# A nanobody against a helix and loop of RecO

The surface this nanobody covers is a helical stretch of leucines, glutamates and a tyrosine, beside a loop that runs from a cluster of acidic residues through a pair of prolines to an arginine. It belongs to a Lentisphaeria protein annotated as containing the N-terminal domain of RecO, a mediator of DNA replication and recombination. All structures and binding effects here are inferred by computation, not observed.

Target sequence: MTRIRTSCIVLRQTPFRESSLIVSALAPEGRIDFLQRGARGCGKRKFPEVGLFRELAIEYRPPDAKSTFFSVRDPEVRTVFDSIALHTEPYLAACELAGFLHANTHPMVESAQTYRAFRTLLSHYTQSEEVEPWKMLVKLAFLNENGLIPEPEREEEVLLLKYLLAASQGEEEAPPLREEYRERLGQWIDRLLHHHGFRT

Starting nanobody: QVQLQESGGGLVQPGGSLRLSCAASGSTISINAVGWYRQAPGKQREPVAISTRSGRTDYAEPVKGRFTISRDNAQNKVYLQMNSLKPEDTAVYYCWLFEYADVRQSWGQGTQVTVSS

Modelled complex:
């Protein structure tokens, strides 16, 4: 079987047995769940190669019919976003989004827009304590990738949507929206998620 | 109140060049999107060139390689350099501003560009 190379961002780590972790990560091609044996150390703990929100370069194979885990080897840390944990509000927002993405992404389901939006958010959270607009932009990119954003009625809203999506992908700066507009937009995004049955 | 004042339109032969200028007041172009639209007789107004807040540019397919949008943020002005003009470029050209903070478009009064063989 041919191994595939990709990058992914760790969403969740769950202890498994004595010294292993179940790692759930988001890649552009979908969620990748894998087992990492010995990740918690056996009394001689070193720096973990895999950590929450880290971007990894990996080689993997999809699970066969008998397994739920991808076969992953040679994980290498590409980018570290650990400094987010120094700031309470960005850390909590990133954790909430990681839970949202874990619950609503799937193996082998294209997630490239959502991946780039989450990466963009993590990059900004290392530099700023402001949670928004980045939290709502990840949700917006997720909705757009799933084809769930209704066509806006006003031309101005079409223009704004294009800009927001570009910002979510790291192609534009954060929009300088008035707070009232940002709050309304965030509420609208959350209503869309709820309407379509997504968690959170 | 936002005001956009265009200048530089006129009559030119095919293959010629024109430079349109737009002076903005009542809004700061450096934090907003700016651009140029045009409306030919009997047609709907269409985008020609847009410059986003970050400086990314987007051009309508018929004008790519021939038109260049630029801005002078210090003087609050927007320009459109139009080269290799064709008769189908004949239109009223409008300066355009999009204020992200208020989600609001503003338009100039327009300047006529005529390319006549």
């Amino acid at each position: 079987m041919t191994r595939i190379r990709t990058s992914c961002i760790v969403l969740r780590q769950t202890p498994f047995r004595e010294s292993s972790l179940i790692v759930s990560a988001l890649a552009p091609e979908g969620r990748i769940d894998f087992l990492q044996r010995g990740a918690r150390g056996c009394g001689k703990r070193k720096f973990p190669e895999v950590g929450l929100f880290r971007e990894l370069a990996i080689e993997y194979r999809p699970p066969d019919a008998k397994s739920t885990f991808f076969s992953v080897r040679d994980p290498e840390v590409r980018t570290v976003f650990d400094s987010i944990a120094l700031h309470t509000e960005p850390y909590l927002a990133a954790c909430e989004l990681a839970g949202f993405l874990h619950a609503n992404t799937h193996p082998m389901v294209e997630s490239a827009q959502t991946y780039r939006a989450f990466r963009t958010l993590l990059s900004h959270y290392t530099q700023s304590e402001e949670v928004e607009p980045w939290k709502m932009l990840v949700k917006l990119a997720f909705l757009n990738e799933n084809g769930l954003i209704p066509e806006p009625e006003r031309e101005e809203e079409v223009l704004l949507l294009k800009y927001l999506l570009a910002a979510s992908q790291g192609e534009e700066e954060a929009p300088p929206l008035r707070e009232e507009y940002r709050e309304r937009l965030g509420q609208w995004i959350d209503r869309l998620l709820h309407h379509h049955g997504f968690r959170t | 109140q936002v005001q956009l004042q265009e200048s530089g339109g006129g009559l030119v032969q095919p293959g010629g060049s024109l430079r349109l200028s737009c002076a903005a007041s009542g809004s700061t172009i450096s934090i907003n999107a700016v651009g140029w639209y045009r409306q030919a007789p009997g047609k709907q107004r269409e985008p020609v060139a847009i410059s986003t807040r970050s400086g990314r540019t987007d051009y309508a397919e018929p004008v790519k390689g021939r038109f260049t949008i630029s801005r002078d943020n210090a003087q609050n002005k927007v320009y459109l350099q139009m080269n290799s003009l064709k008769p189908e470029d004949t239109a009223v050209y409008y300066c355009w501003l999009f204020e992200y903070a208020d989600v609001r478009q503003s338009w100039g009064q327009g300047t006529q560009v005529t390319v006549s063989s």

Numbering is sequential along each chain, rather than by an antibody scheme. Every residue named above position 150 is the target's, and the rest are the binder's. Each step modifies the incumbent, the best design so far, and is carried forward only if it ranks higher.

## The CDR loops and the polar rim

What does A101→F + D102→F do in CDR3?

Result: The pair is predicted to be neutral. The backbone hydrogen bond from A101 and the salt bridge from D102, both to target R178, disappear. F101 instead rests against L177 and R178, while F102 finds no lasting partner. New packing may offset the lost polar bonds.

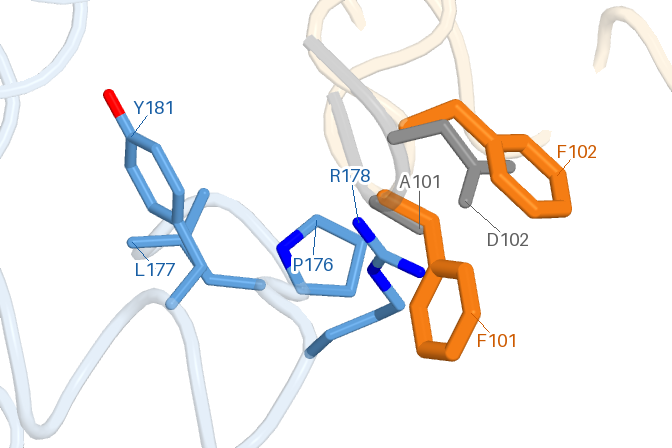
A101→F + D102→F near target L177 and R178, with old side chains gray, new ones orange and target residues blue. Here and below, any dashes link polar atoms that lie close in one sampled model; only those that persist from model to model count as bonds in the text.

How does S54→H + Q105→H fare, spanning CDR2 and CDR3?

Result: It scores far below the incumbent. S54 normally hydrogen-bonds to target E172, and Q105 bonds to E155 while lying against E156 and L159. Rigid histidine rings may not reproduce that geometry, but the variant has no reliable pose to inspect.

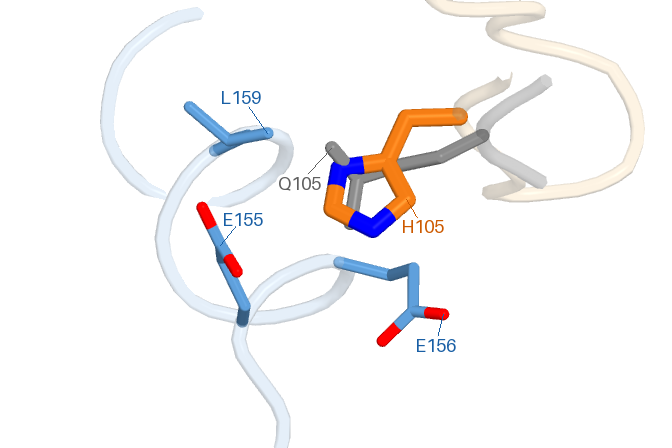
Q105→H beside target E155, E156 and L159.

What about W96→I + Q105→H, both in CDR3?

Result: This is predicted to be very harmful. W96 and Q105 both cover target L159, and isoleucine offers much less surface than tryptophan. The binding mode becomes uncertain. Histidine at 105 is a recurring suspect, though never tested alone.

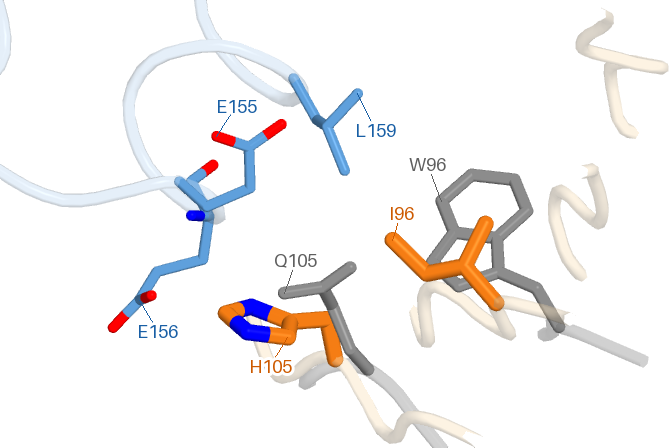
W96→I + Q105→H around target E155, E156 and L159.

## CDR3 on the hydrophobic patch

How does CDR3 take Y100→N + V103→I?

Result: The variant ranks far lower and cannot be placed with confidence. In the incumbent, Y100 lies against target Y163 and P176, and V103 nestles among E156, L160 and Y181. Asparagine gives up the ring, while isoleucine's extra carbon could crowd its neighbours.

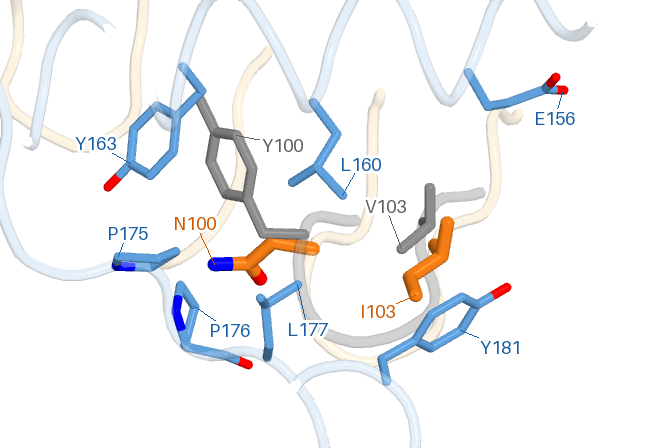
Y100→N + V103→I overlaid on the earlier pose, with target L160, Y163, P176 and Y181.

What happens with Y100→L + Q105→E?

Result: The combination is predicted to be strongly deleterious, leaving no dependable pose. Leucine is hydrophobic but lacks a flat face for Y163 and P176. Glutamate would put negative charge beside target E155 and E156. Either could be responsible.

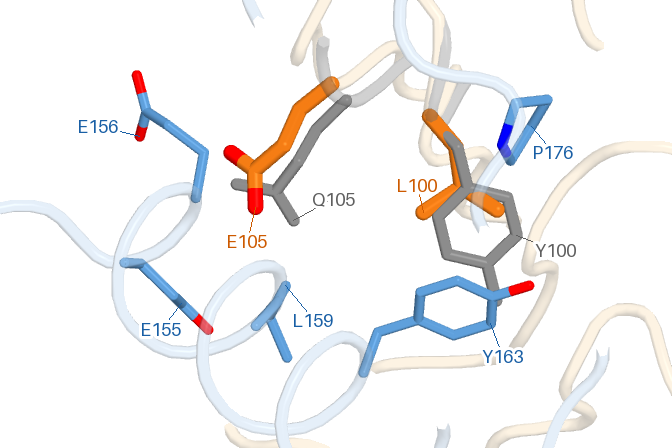
Y100→L + Q105→E near target E155, E156, Y163 and P176.

Where does V103→D + Q105→K land?

Result: Far below the incumbent, with its placement unresolved. Aspartate would bring a charge into valine's largely nonpolar niche, next to acidic E156. Lysine seems a more natural match for its acidic surroundings, but this step cannot separate them.

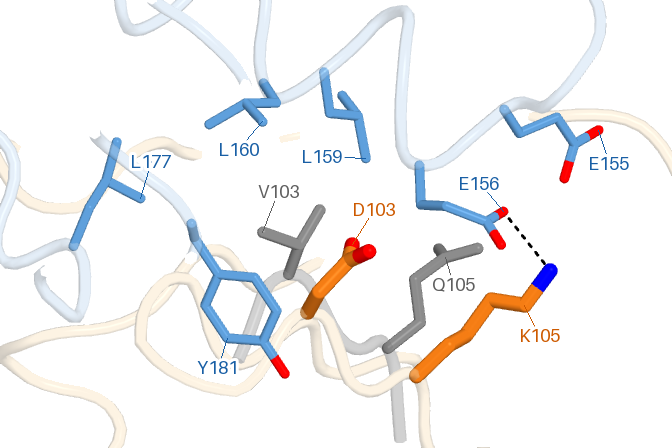
V103→D + Q105→K among target E155, E156, L160 and Y181.

And D102→E + Q105→K?

Result: These substitutions are predicted to be harmless, with no clear gain. E102 keeps the salt bridge to target R178 and adds a backbone hydrogen bond with Y181. K105 turns the hydrogen bond to E155 into a salt bridge and still lies along E156 and L159, although V103 loses touch with E156. Lysine's acceptance here implicates V103→D in the previous step.

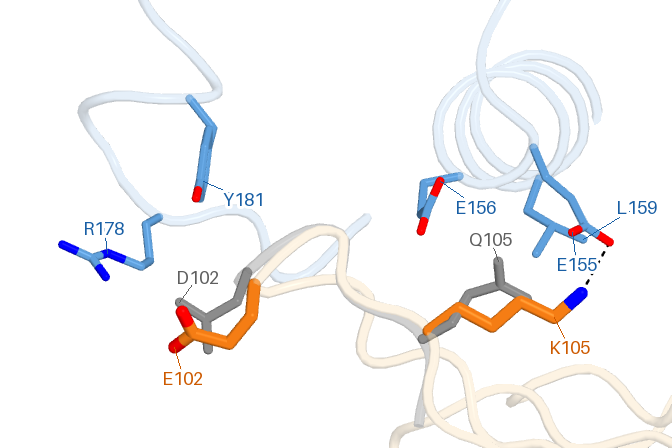
D102→E + Q105→K with target E155, E156, R178 and Y181.

## Along the target loop and around Y163

What is the effect of S54→V + D102→R?

Result: It is predicted to be highly deleterious, and no convincing complex emerges. Valine lacks the hydroxyl that S54 offers target E172, and arginine would face R178 with a like charge. Both changes plausibly spoil a polar pairing.

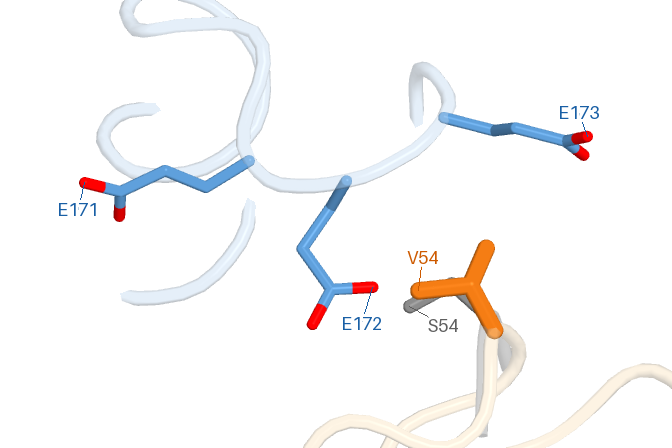
S54→V beside target E171, E172 and E173.

How does A33→V + A101→Y compare, in CDR1 and CDR3?

Result: The pair is predicted to be beneficial and becomes the incumbent. A33 has no steady contact, whereas V33 reaches target Y163. Y101 trades alanine's backbone hydrogen bond to R178 for packing along L177 and R178. In CDR2, S54 engages E172 more closely and R56 gains a salt bridge to E171. Added nonpolar contact may explain the gain, though neither substitution can claim it alone.

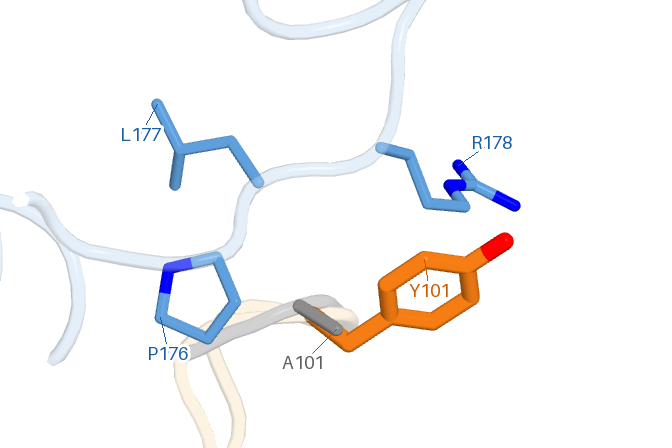
A101→Y next to target P176, L177 and R178.

What follows from T52→M + V103→F?

Result: The design ranks much lower, without a trustworthy pose. Methionine cannot replace the hydrogen bond from T52 in CDR2 to target E172, and phenylalanine may be too large for the space between L160 and Y181.

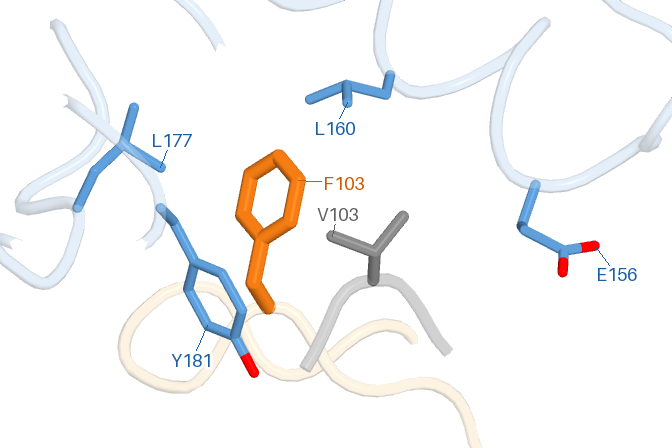
V103→F among target E156, L160, L177 and Y181.

How about V33→E + R104→S?

Result: This is predicted to be very harmful, and the docking is uncertain. R104 only grazes target E156, while V33 sits against Y163. A carboxylate may suit that aromatic contact poorly, and both changes make the binder more negative toward an acidic surface.

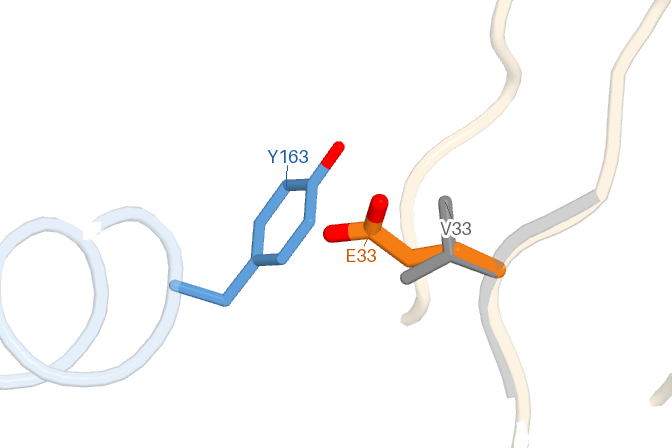
V33→E overlaid on the earlier pose, beside target Y163.

What does Y100→S + D102→E bring?

Result: It scores well below the incumbent and settles on no clear pose. Y100 now spans target L160, Y163, P175 and P176, a surface serine cannot cover. D102 only brushes R178 in this incumbent, and glutamate there was tolerated earlier, so the lost ring is the likelier cause.

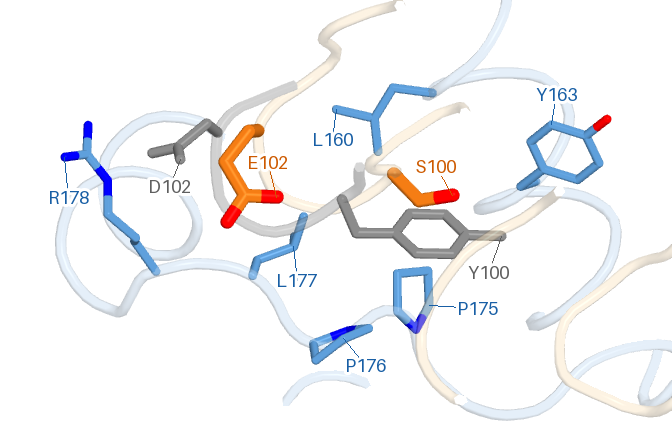
Y100→S + D102→E overlaid on the earlier pose, with target Y163, P175, P176 and R178.

What does I50→T + Y100→F do across CDR2 and CDR3?

Result: The variant scores above the incumbent and replaces it. F100 keeps a ring against target Y163, P175 and P176, but no longer meets L160. T50 loses isoleucine's faint contact with Y163, and S54 stops packing against E172. Tyrosine's hydroxyl appears dispensable, but these contacts do not explain the improvement.

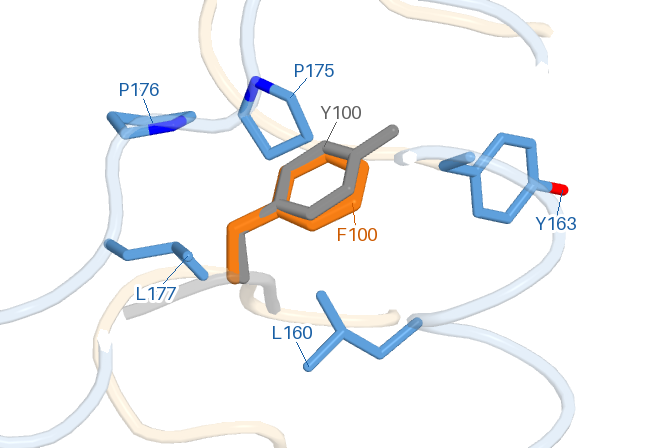
Y100→F near target L160, Y163, P175 and P176.

## The charged edges and the helix face

How is R56→F + V103→E received?

Result: The pair is predicted to be severely deleterious, with no well-defined binding mode. Phenylalanine cannot form the salt bridge that R56 makes with target E172. Glutamate, like aspartate before it, would push negative charge toward E156 and L160.

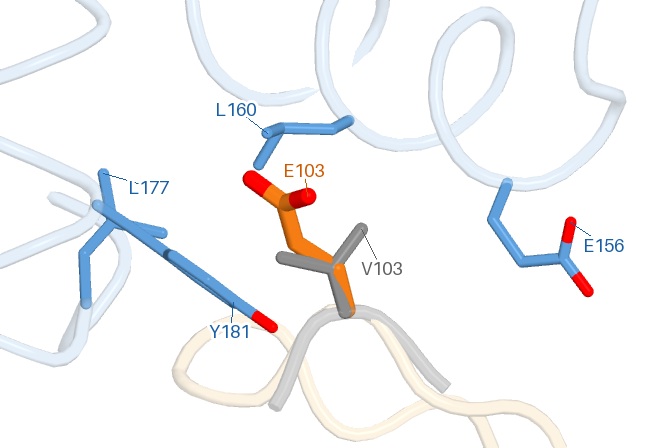
V103→E overlaid on the earlier pose, among target E156, L160 and Y181.

What comes of D58→G + D102→S?

Result: It ranks far lower, and the binder shifts on the target. D58 in CDR2 barely reaches K162, while D102 again forms a salt bridge with R178. Neither replacement holds a contact. The first step lost that bridge without penalty, so its loss may not be the whole story, and glycine could also loosen CDR2.

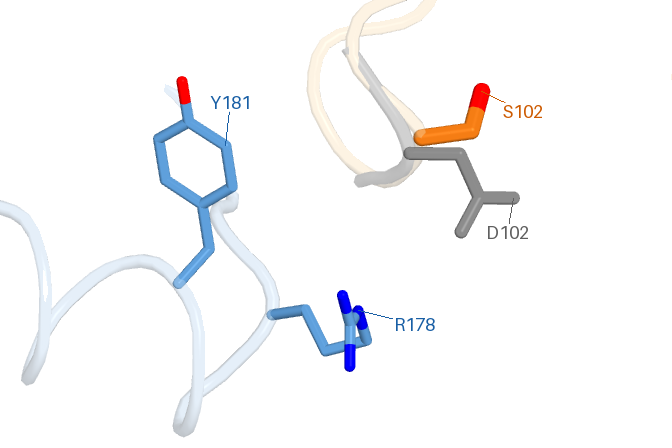
D102→S near target R178 and Y181.

Where does F98→L + Q105→E stand?

Result: Far below the incumbent, and no credible pose is found. F98 in CDR3 spreads across target E156, L159, L160 and Y163, probably more than leucine can cover. Q105 now hydrogen-bonds to both E155 and E156, which glutamate would be expected to repel.

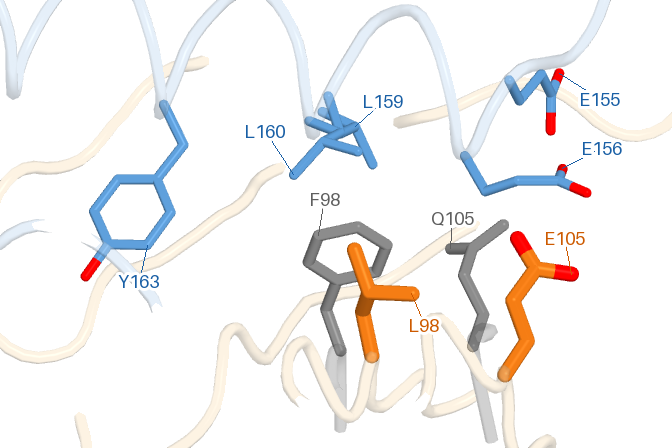
F98→L + Q105→E against target E155, E156, L159, L160 and Y163.

What changes with R56→G + Y101→R?

Result: The pair is predicted to be neutral, so the incumbent stays. G56 gives up the packing on target E171 and the salt bridge to E172, while S54 regains packing on E172. R101 loses L177 but lies along R178 and makes a backbone hydrogen bond with it, despite their like charges. R56 thus looks replaceable, which casts more suspicion on the earlier V103→E.

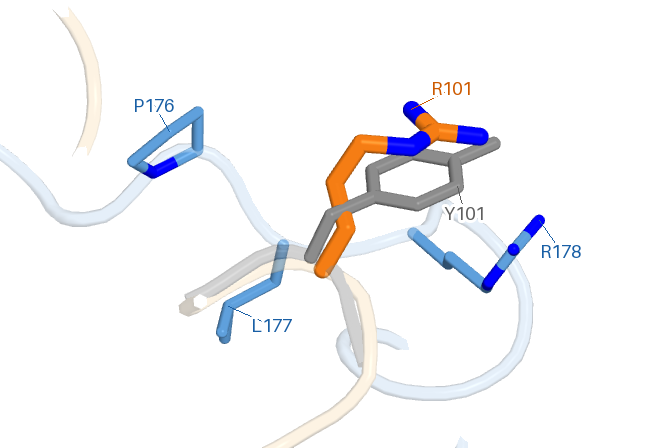
Y101→R beside target P176, L177 and R178.

## The whole interface

The best design carries A33→V + I50→T + Y100→F + A101→Y. It ranks far higher than the start, and its modelled interface is confident.

Final nanobody: QVQLQESGGGLVQPGGSLRLSCAASGSTISINVVGWYRQAPGKQREPVATSTRSGRTDYAEPVKGRFTISRDNAQNKVYLQMNSLKPEDTAVYYCWLFEFYDVRQSWGQGTQVTVSS

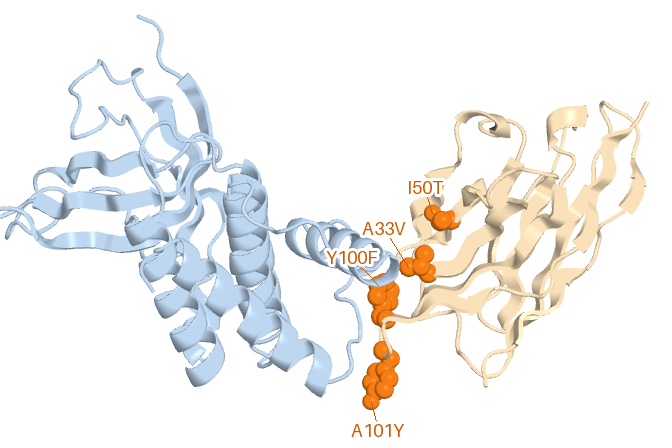
The final complex, with the target pale blue, the binder pale orange and side chains that differ from the start as orange spheres.

Since substitutions always come in pairs, preferences at single positions remain inferences. The predictions favor a hydrophobic core: binder W96 and F98 over the helix around target L159, an aromatic ring at 100 against Y163 and the prolines, and valine at 33 beside Y163. Position 103 appears to want a compact, nonpolar valine, as every variant with a larger or acidic residue there ranks far lower.

Around that core, they favor small hydrogen-bonding side chains at binder 52 and 54 for target E172, and glutamine or lysine at 105 for E155. R53, never varied, pairs with E173. Positions 56 and 101 look more forgiving, with tyrosine at 101 covering L177 and R178, and an acid at 102 suits R178 without always being required. The changes to avoid, by these predictions, are stripping rings from the core, placing acids at 33, 103 or 105, and putting histidine at 105.